The target is the carrier domain of the polyketide synthase-nonribosomal peptide synthetase ffsA from Aspergillus flavipes.

Target sequence: RDSTEKLKDIWTQVLGQGMTSLHHIDAQSDFFHVGGSSLALVEVQAKIKTIFQVEVSLVQLFENPTLGAMARMVDPTA

Starting nanobody, numbered sequentially along the chain: DVQLVESGGGLVQAGGSLRLSCAASGFIDRNDFLYWGRQAPGKGREWVSFIEVLFGYTAYASSVKGRFTISRDNAKNTLYLQMNNLKPEDTALYYCAKLSVIGGRRTSSWGQGTQVTVSS

The predicted pose of the binder on its target:
């Protein structure tokens, strides 16, 4: 429902449950440390555009890959 | 680490074309992204275009879509940006970069840039 929960769902869809141990993902979790790849990040970007209707550059996501940082990119009031 | 060297910049009149090259020395992994960015005087860096190495997926910033084309020559380890229909607002230092993730570790490599100046 909130932006962070929607982003966590996006990460789960892209990475799969076997890759992430989703019960341990919080705002400080780094997309690449939990099993993300460069290709997976492209999928995250595409889902962010679809779900939030916000265009976030791949460079922004790569340089700021935590769940909390992505939440702030899609919801600047966060 | 990889070294990236841009070339092909210069002065061109509006409506003209330039082709930028980025020669990479060193290893490009199949999971890497290669991209072009630019920085106009007094402004922050702006993303222009990228290409994903494994499948060749490309994307463009809206300001350049339909005018710029990113491409790659694997044999020459070289990234290109074909810029058509240039406008004065395209004036910037253009640089290429490689974004990598290996074993969860992020790395990036950046070129020094090549100047593009578009006169009205």
């Amino acid at each position: 429902r909130d932006s962070t929960e929607k982003l966590k769902d996006i990460w789960t869809q892209v990475l799969g449950q076997g890759m992430t141990s989703l019960h341990h993902i919080d705002a400080q979790s780094d997309f690449f440390h939990v099993g993300g790849s460069s290709l997976a990040l492209v999928e995250v970007q595409a889902k962010i555009k679809t779900i939030f209707q916000v265009e976030v550059s791949l460079v922004q996501l790569f340089e700021n890959p935590t769940l909390g940082a992505m939440a702030r990119m899609v919801d600047p009031t966060a | 680490d990889v070294q990236l060297v841009e070339s092909g910049g210069g002065l061109v009149q509006a409506g003209g074309s330039l082709r930028l090259s980025c020669a990479a020395s060193g290893f490009i992994d199949r999971n890497d992204f290669l991209y072009w960015g630019r920085q106009a005087p007094g402004k922050g860096r702006e993303w222009v275009s990228f290409i994903e190495v494994l499948f060749g997926y490309t994307a463009y910033a809206s300001s350049v879509k339909g005018r710029f084309t990113i491409s790659r020559d694997n044999a020459k380890n070289t990234l290109y940006l074909q810029m058509n229909n240039l406008k004065p607002e395209d004036t910037a230092l253009y640089y290429c970069a490689k974004l990598s993730v290996i074993g969860g570790r992020r790395t990036s490599s950046w070129g020094q840039g090549t100047q593009v100046t578009v006169s009205s």

Every structure and binding outcome here is computed rather than measured.

Problem: Is it true, as my colleague thinks, that p.Phe33Tyr weakens the binder?

Solution: Yes, predicted binding falls, so the starting design remains the parent sequence. The substitution adds a hydroxyl in CDR1, but neither version is placed reliably enough for contacts to explain the result.

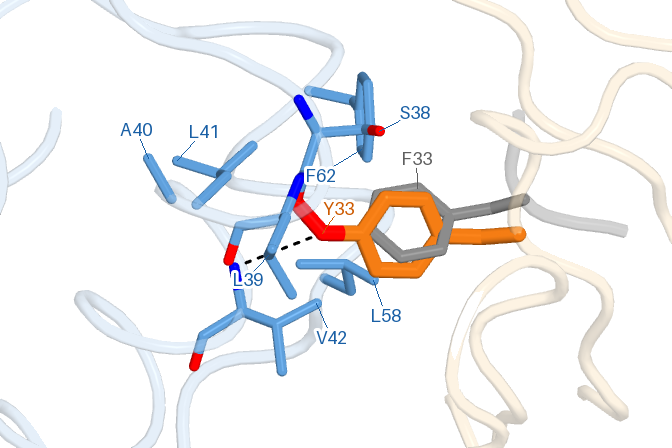
Binder p.Phe33Tyr, with the old side chain gray, the new one orange, and target residues including Ser38, Leu58 and Phe62 blue. Throughout, dashed lines are the polar contacts of just the one model drawn; the discussion ignores those that don't recur across predictions.

Problem: How does binding shift, if at all, with p.Phe33Tyr and p.Tyr35Phe?

Solution: It is predicted to shift downward, and the parent sequence stays. The pair moves a hydroxyl between CDR1 rings, with no dependable binding arrangement before or after.

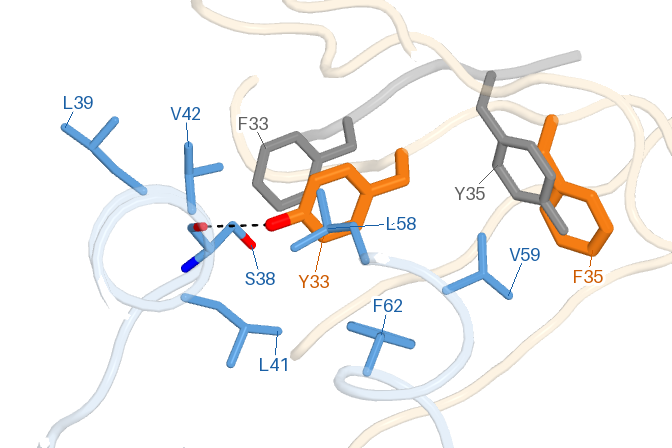
Binder p.Phe33Tyr and p.Tyr35Phe with target Ser38, Leu58, Val59 and Phe62.

Problem: Are p.Phe33Met, p.Leu99Trp and p.Val101Trp tolerated without loss of affinity?

Solution: No, predicted affinity drops, and none is kept. A flexible side chain in CDR1 and bulky rings in CDR3 leave the binder's placement uncertain, so the cause is unclear.

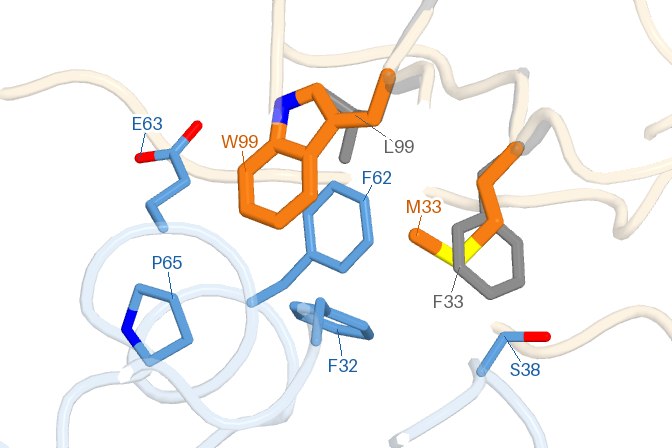
Binder p.Phe33Met and p.Leu99Trp with target Phe32, Ser38 and Phe62, the old binder overlaid on the new pose.

Problem: Should I expect p.Asn31Asp, p.Phe50Trp, p.Glu52Phe and p.Ser100Phe to leave binding intact, or change it?

Solution: Expect a change for the better, making this the parent sequence. A credible pose now emerges. In CDR2, Trp50 rests against target Leu58 and Val59, and Phe52 against target Ser38 and Val42. CDR1's Asp31 makes a backbone hydrogen bond to target Ser38, while CDR3's Phe100 grazes target Phe62. Replacing a charge with a ring plausibly suits these largely hydrophobic helices, but no substitution can take sole credit.

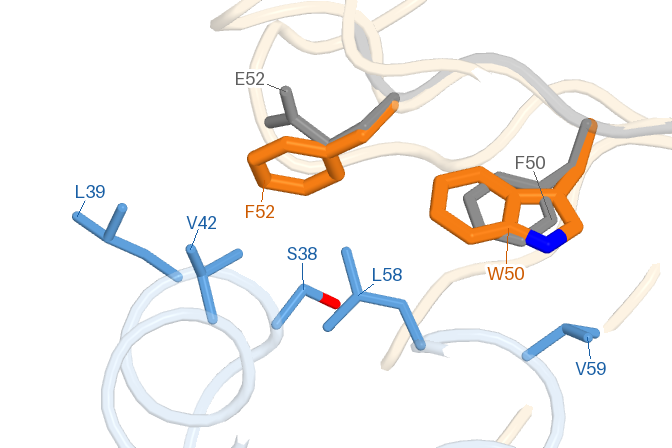
Binder p.Phe50Trp and p.Glu52Phe with target Ser38, Val42, Leu58 and Val59, the old binder overlaid on the new pose.

Problem: Do p.Phe33Leu and p.Phe52Glu make the binder stick better?

Solution: No, modelled binding worsens, and both are dropped. Binder Phe33 lies against target Leu58 and Phe62 beforehand, and binder Phe52 against target Ser38 and Val42. Afterwards the pose is uncertain, perhaps because the rings are gone and a charge faces nonpolar surface.

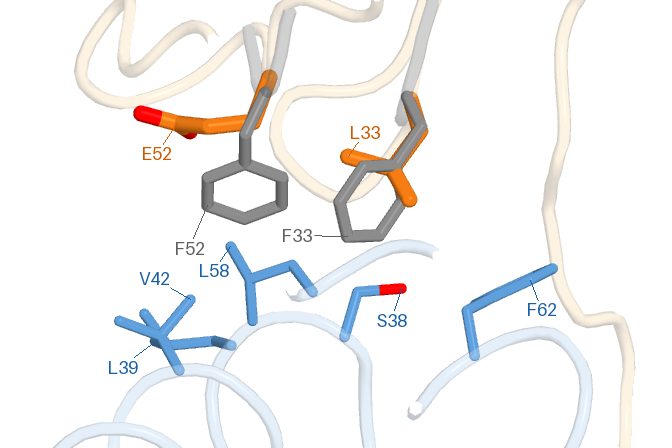
Binder p.Phe33Leu and p.Phe52Glu overlaid on the earlier pose, with target Ser38, Val42, Leu58 and Phe62.

Problem: My colleague suspects that p.Tyr35Leu and p.Tyr57Leu weaken binding. Do they?

Solution: No, predicted binding is stronger, and both join the parent sequence. Before and after, position 35 in CDR1 only brushes target Val59, and position 57 in CDR2 target Val42. Leucine may suit these nonpolar neighbours, but the contacts do not explain the gain.

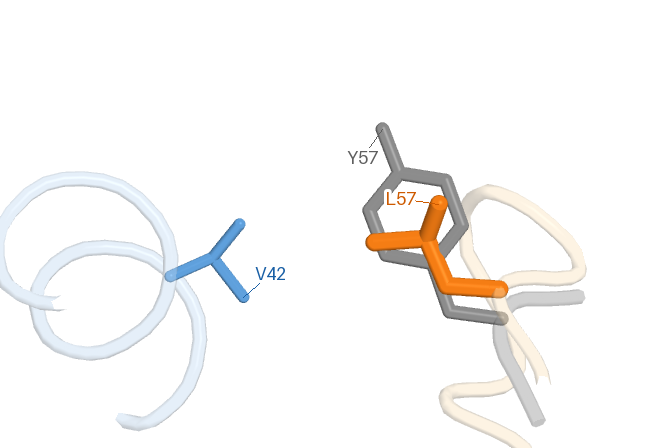
Binder p.Tyr57Leu with target Val42.

Problem: Could you tell me how binding shifts with p.Trp50Phe?

Solution: Upward, in the prediction, so this reversion is carried forward. Either CDR2 ring sits against target Leu58 and Val59. The smaller one may fit more comfortably, suggesting that the earlier gain comes despite the tryptophan.

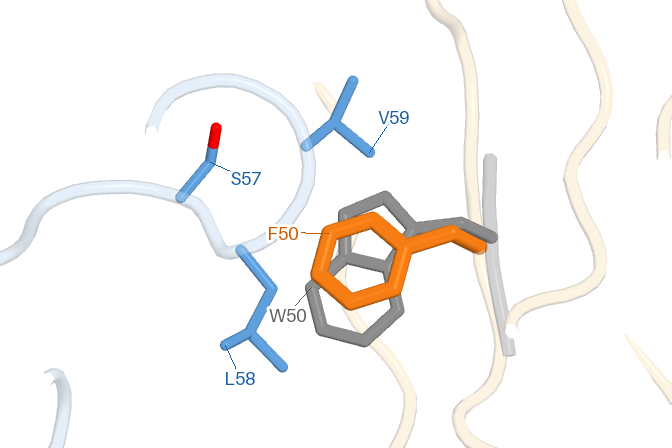
Binder p.Trp50Phe with target Ser57, Leu58 and Val59.

Problem: Can the binder take p.Phe52Leu and p.Phe100Leu without losing affinity?

Solution: No, predicted affinity falls sharply, and the parent sequence stands. Its Phe52 covers target Ser38, Leu39 and Val42, while its Phe100 skims target Phe62. With leucines there is no trustworthy pose. Lost aromatic surface at either position could be responsible.

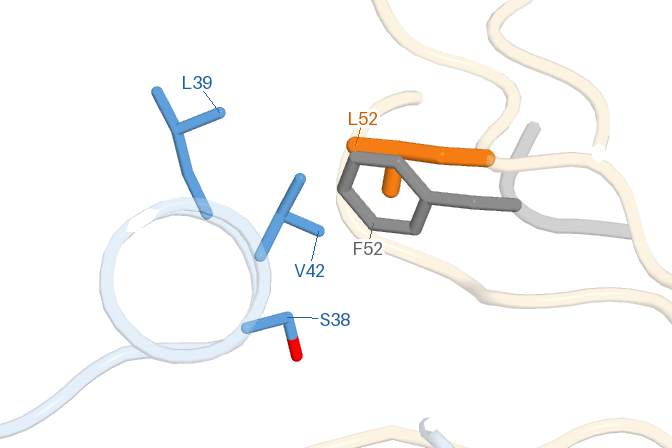
Binder p.Phe52Leu with target Ser38, Leu39 and Val42.

Problem: Will p.Phe55Thr and p.Arg106Met leave binding intact, or change it?

Solution: Computed binding changes greatly for the worse, so neither is kept. In the parent sequence, CDR2's Phe55 leans on target Leu39. CDR3's Arg106 lies against target Phe32, Phe62 and Pro65 and hydrogen bonds to the backbone of target Glu63. Methionine cannot supply that bond, and threonine offers less hydrophobic surface. Either could explain why the pose becomes unreliable.

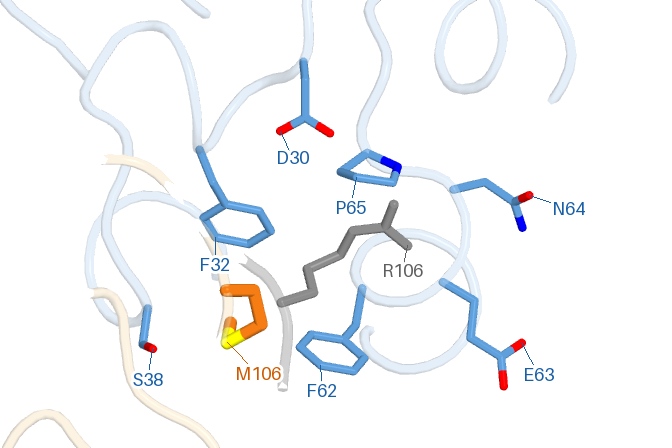
Binder p.Arg106Met with target Phe32, Phe62, Glu63 and Pro65.

Problem: Do p.Phe52Arg and p.Gly104Lys improve the binder's grip?

Solution: No, predicted binding is far worse, and both are discarded. Arginine brings charge where binder Phe52 meets target Ser38, Leu39 and Val42. Lysine adds bulk where CDR3's glycine grazes target Phe32 and His33. Either might disrupt the fit, but no reliable pose remains to check.

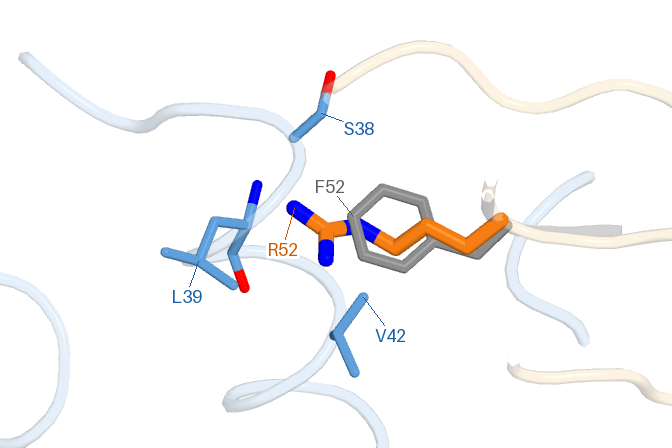
Binder p.Phe52Arg with target Ser38, Leu39 and Val42.

Problem: Does the design with p.Asp31Asn and p.Arg106Tyr bind more poorly, as my colleague thinks?

Solution: Yes, far more poorly in the prediction, so the parent sequence holds. The new design has no dependable placement. Binder Asp31 bonds to target Ser38 through backbone, which asparagine could preserve, so suspicion leans toward losing binder Arg106 and its bond to target Glu63. The pair cannot prove it.

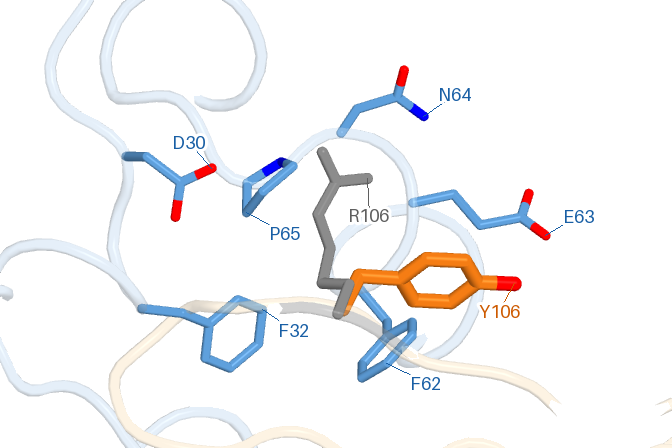
Binder p.Arg106Tyr overlaid on the earlier pose, with target Phe32, Phe62, Glu63 and Pro65.

Problem: Which way, if any, does binding move with p.Phe52Leu and p.Phe100Ser?

Solution: Predicted binding moves downward, and the pair is dropped. Binder Leu52 only brushes target Ser38 and Val42 and loses target Leu39, suggesting it cannot cover what the ring does. Binder position 100 still grazes target Phe62. Alongside Leu52, serine there costs less than leucine, for reasons the contacts do not reveal.

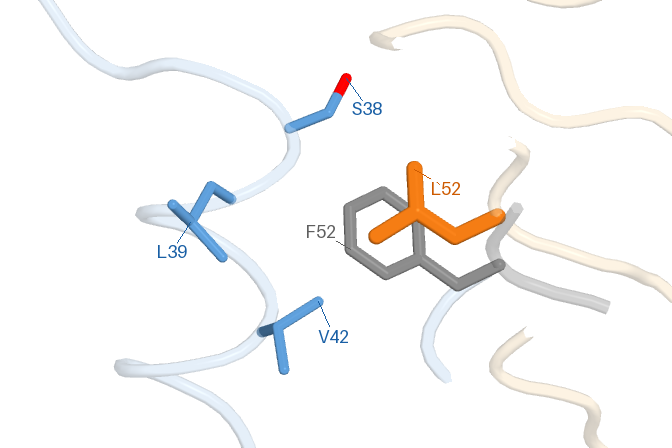
Binder p.Phe52Leu with target Ser38, Leu39 and Val42.

Problem: Is affinity preserved with p.Phe50Met and p.Phe100Leu?

Solution: No, the predicted loss is large, and the parent sequence is unchanged. The pose becomes uncertain without the binder's rings against target Leu58 and Val59 and beside target Phe62. Flexible methionine may fit less well, though both designs containing p.Phe100Leu fare very poorly.

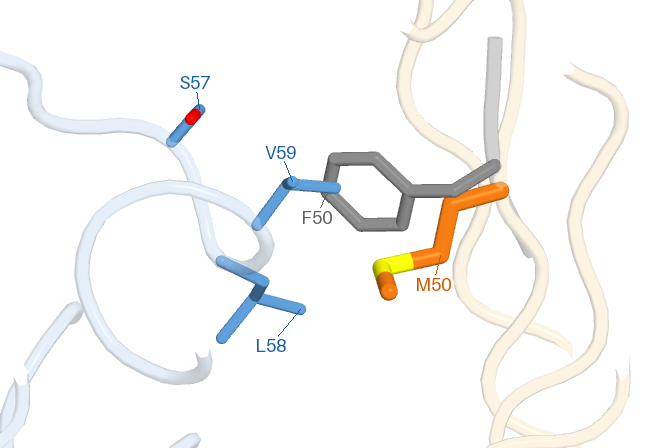
Binder p.Phe50Met with target Ser57, Leu58 and Val59.

Problem: Should I expect p.Val53Leu and p.Thr107Gly to change binding?

Solution: Yes, it is predicted to improve, and this becomes the parent sequence. The contacts do not say why. Position 53 in CDR2 has no consistent target contact either way, position 107 in CDR3 still skims target Phe62, and binder Phe33 even loses its packing against target Leu58.

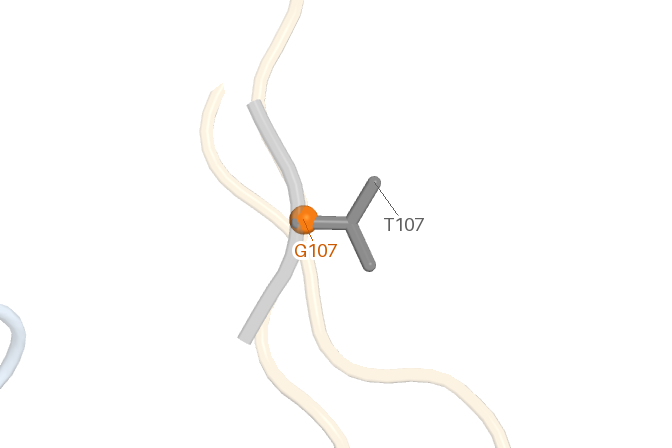
Binder p.Thr107Gly, with no target residue close enough to draw.

Problem: Do p.Phe33Tyr, p.Phe55Ile and p.Ile102Arg help the binder stick?

Solution: Yes, modelled binding improves, and all three enter the parent sequence. Binder Tyr33 keeps contact with target Ser38 and Phe62, trades target Val42 for Leu41, and adds a hydrogen bond to the target's Ser38 backbone. Binder Ile55 retains target Leu39 and Val42, which binder Leu54 and Leu57, respectively, now press against too. Position 102 in CDR3 has no steady contact before or after. Tyrosine at 33 is unfavorable in the starting design, so its value may depend on context, or its companions may supply the gain.

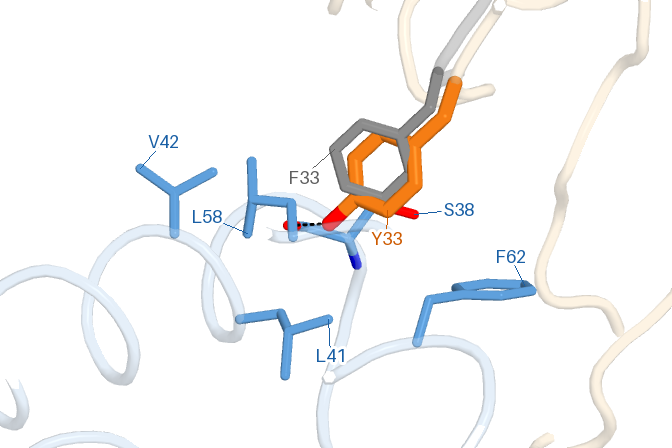
Binder p.Phe33Tyr with target Ser38, Leu41, Val42 and Phe62.

Problem: My colleague expects p.Tyr33Leu and p.Phe100Ser to weaken binding. Do you agree?

Solution: Yes, predicted binding is far weaker, and neither is kept. Binder Leu33 meets target Leu58 and Phe62 but gives up target Ser38 and Leu41, hydrogen bond included. Binder Asp31 also loses its bond to target Ser38, and binder Leu57 its hold on target Val42. Binder position 100 still brushes target Phe62, so the contacts point toward position 33 without isolating it.

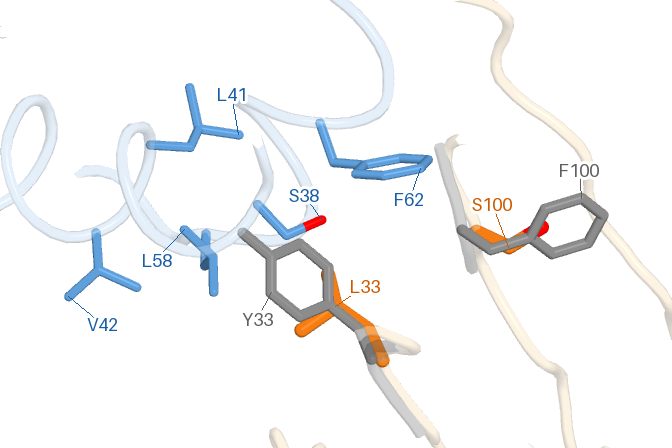
Binder p.Tyr33Leu and p.Phe100Ser with target Ser38, Leu41, Leu58 and Phe62.

Problem: How does binding respond to p.Leu35Ser and p.Arg106Tyr?

Solution: It shifts steeply downward in the prediction, so the parent sequence stays. Binder Tyr106 keeps target Phe32, Phe62 and Pro65, adds target Asp30 and His33, and hydrogen bonds to that aspartate. However, arginine's bonds to the target backbone at Phe62 and Glu63 vanish, and binder Ile55 loses target Val42. Binder position 35 still grazes target Val59. The lost bonds may outweigh the new contacts, though the polar serine could also contribute.

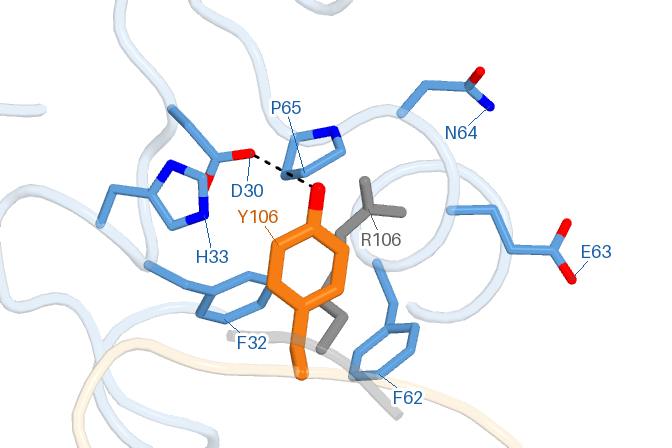
Binder p.Arg106Tyr with target Asp30, Phe32, His33, Phe62 and Glu63.

The best design overall carries p.Asn31Asp, p.Phe33Tyr, p.Tyr35Leu, p.Glu52Phe, p.Val53Leu, p.Phe55Ile, p.Tyr57Leu, p.Ser100Phe, p.Ile102Arg and p.Thr107Gly. It is predicted to bind far better than the start, with a confidently modelled interface.

Final sequence: DVQLVESGGGLVQAGGSLRLSCAASGFIDRDDYLLWGRQAPGKGREWVSFIFLLIGLTAYASSVKGRFTISRDNAKNTLYLQMNNLKPEDTALYYCAKLFVRGGRRGSSWGQGTQVTVSS

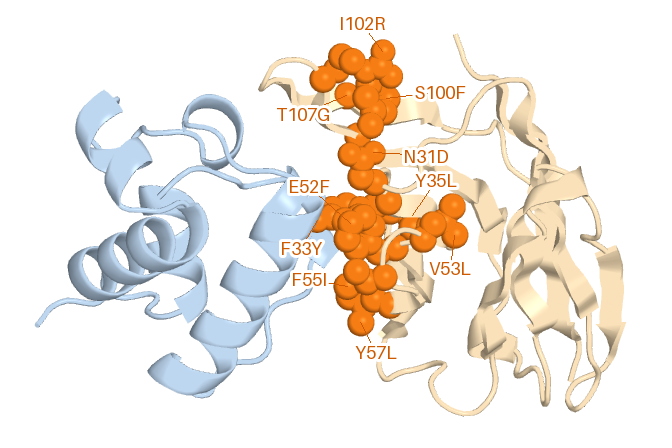
The whole final complex, with the target pale blue, the binder pale orange, and side chains that differ from the start as orange spheres.

The predictions favor a binder that covers the target's hydrophobic helices and hydrogen bonds to nearby backbone. In CDR2, that means Phe50 against target Leu58 and Val59, Phe52 across target Ser38, Leu39 and Val42, and aliphatic side chains at 54, 55 and 57 around target Leu39 and Val42. Framework Trp47 covers target Ser57 and Val59, while binder Leu99 and Val101 meet target Phe62.

The favored hydrogen bonds run from binder Asp31 and Tyr33 to target Ser38, from binder Gly104 to target His33, and from binder Arg106 to target Phe62 and Glu63, all involving backbone. Binder Phe100 also looks worth keeping despite its light contact.

The predictions disfavor tryptophan at binder position 50. Less certainly, because those substitutions come in combination, they also disfavor methionine at 50, leucine or a charge at 52, leucine at 33 or 100, and methionine or tyrosine in place of Arg106.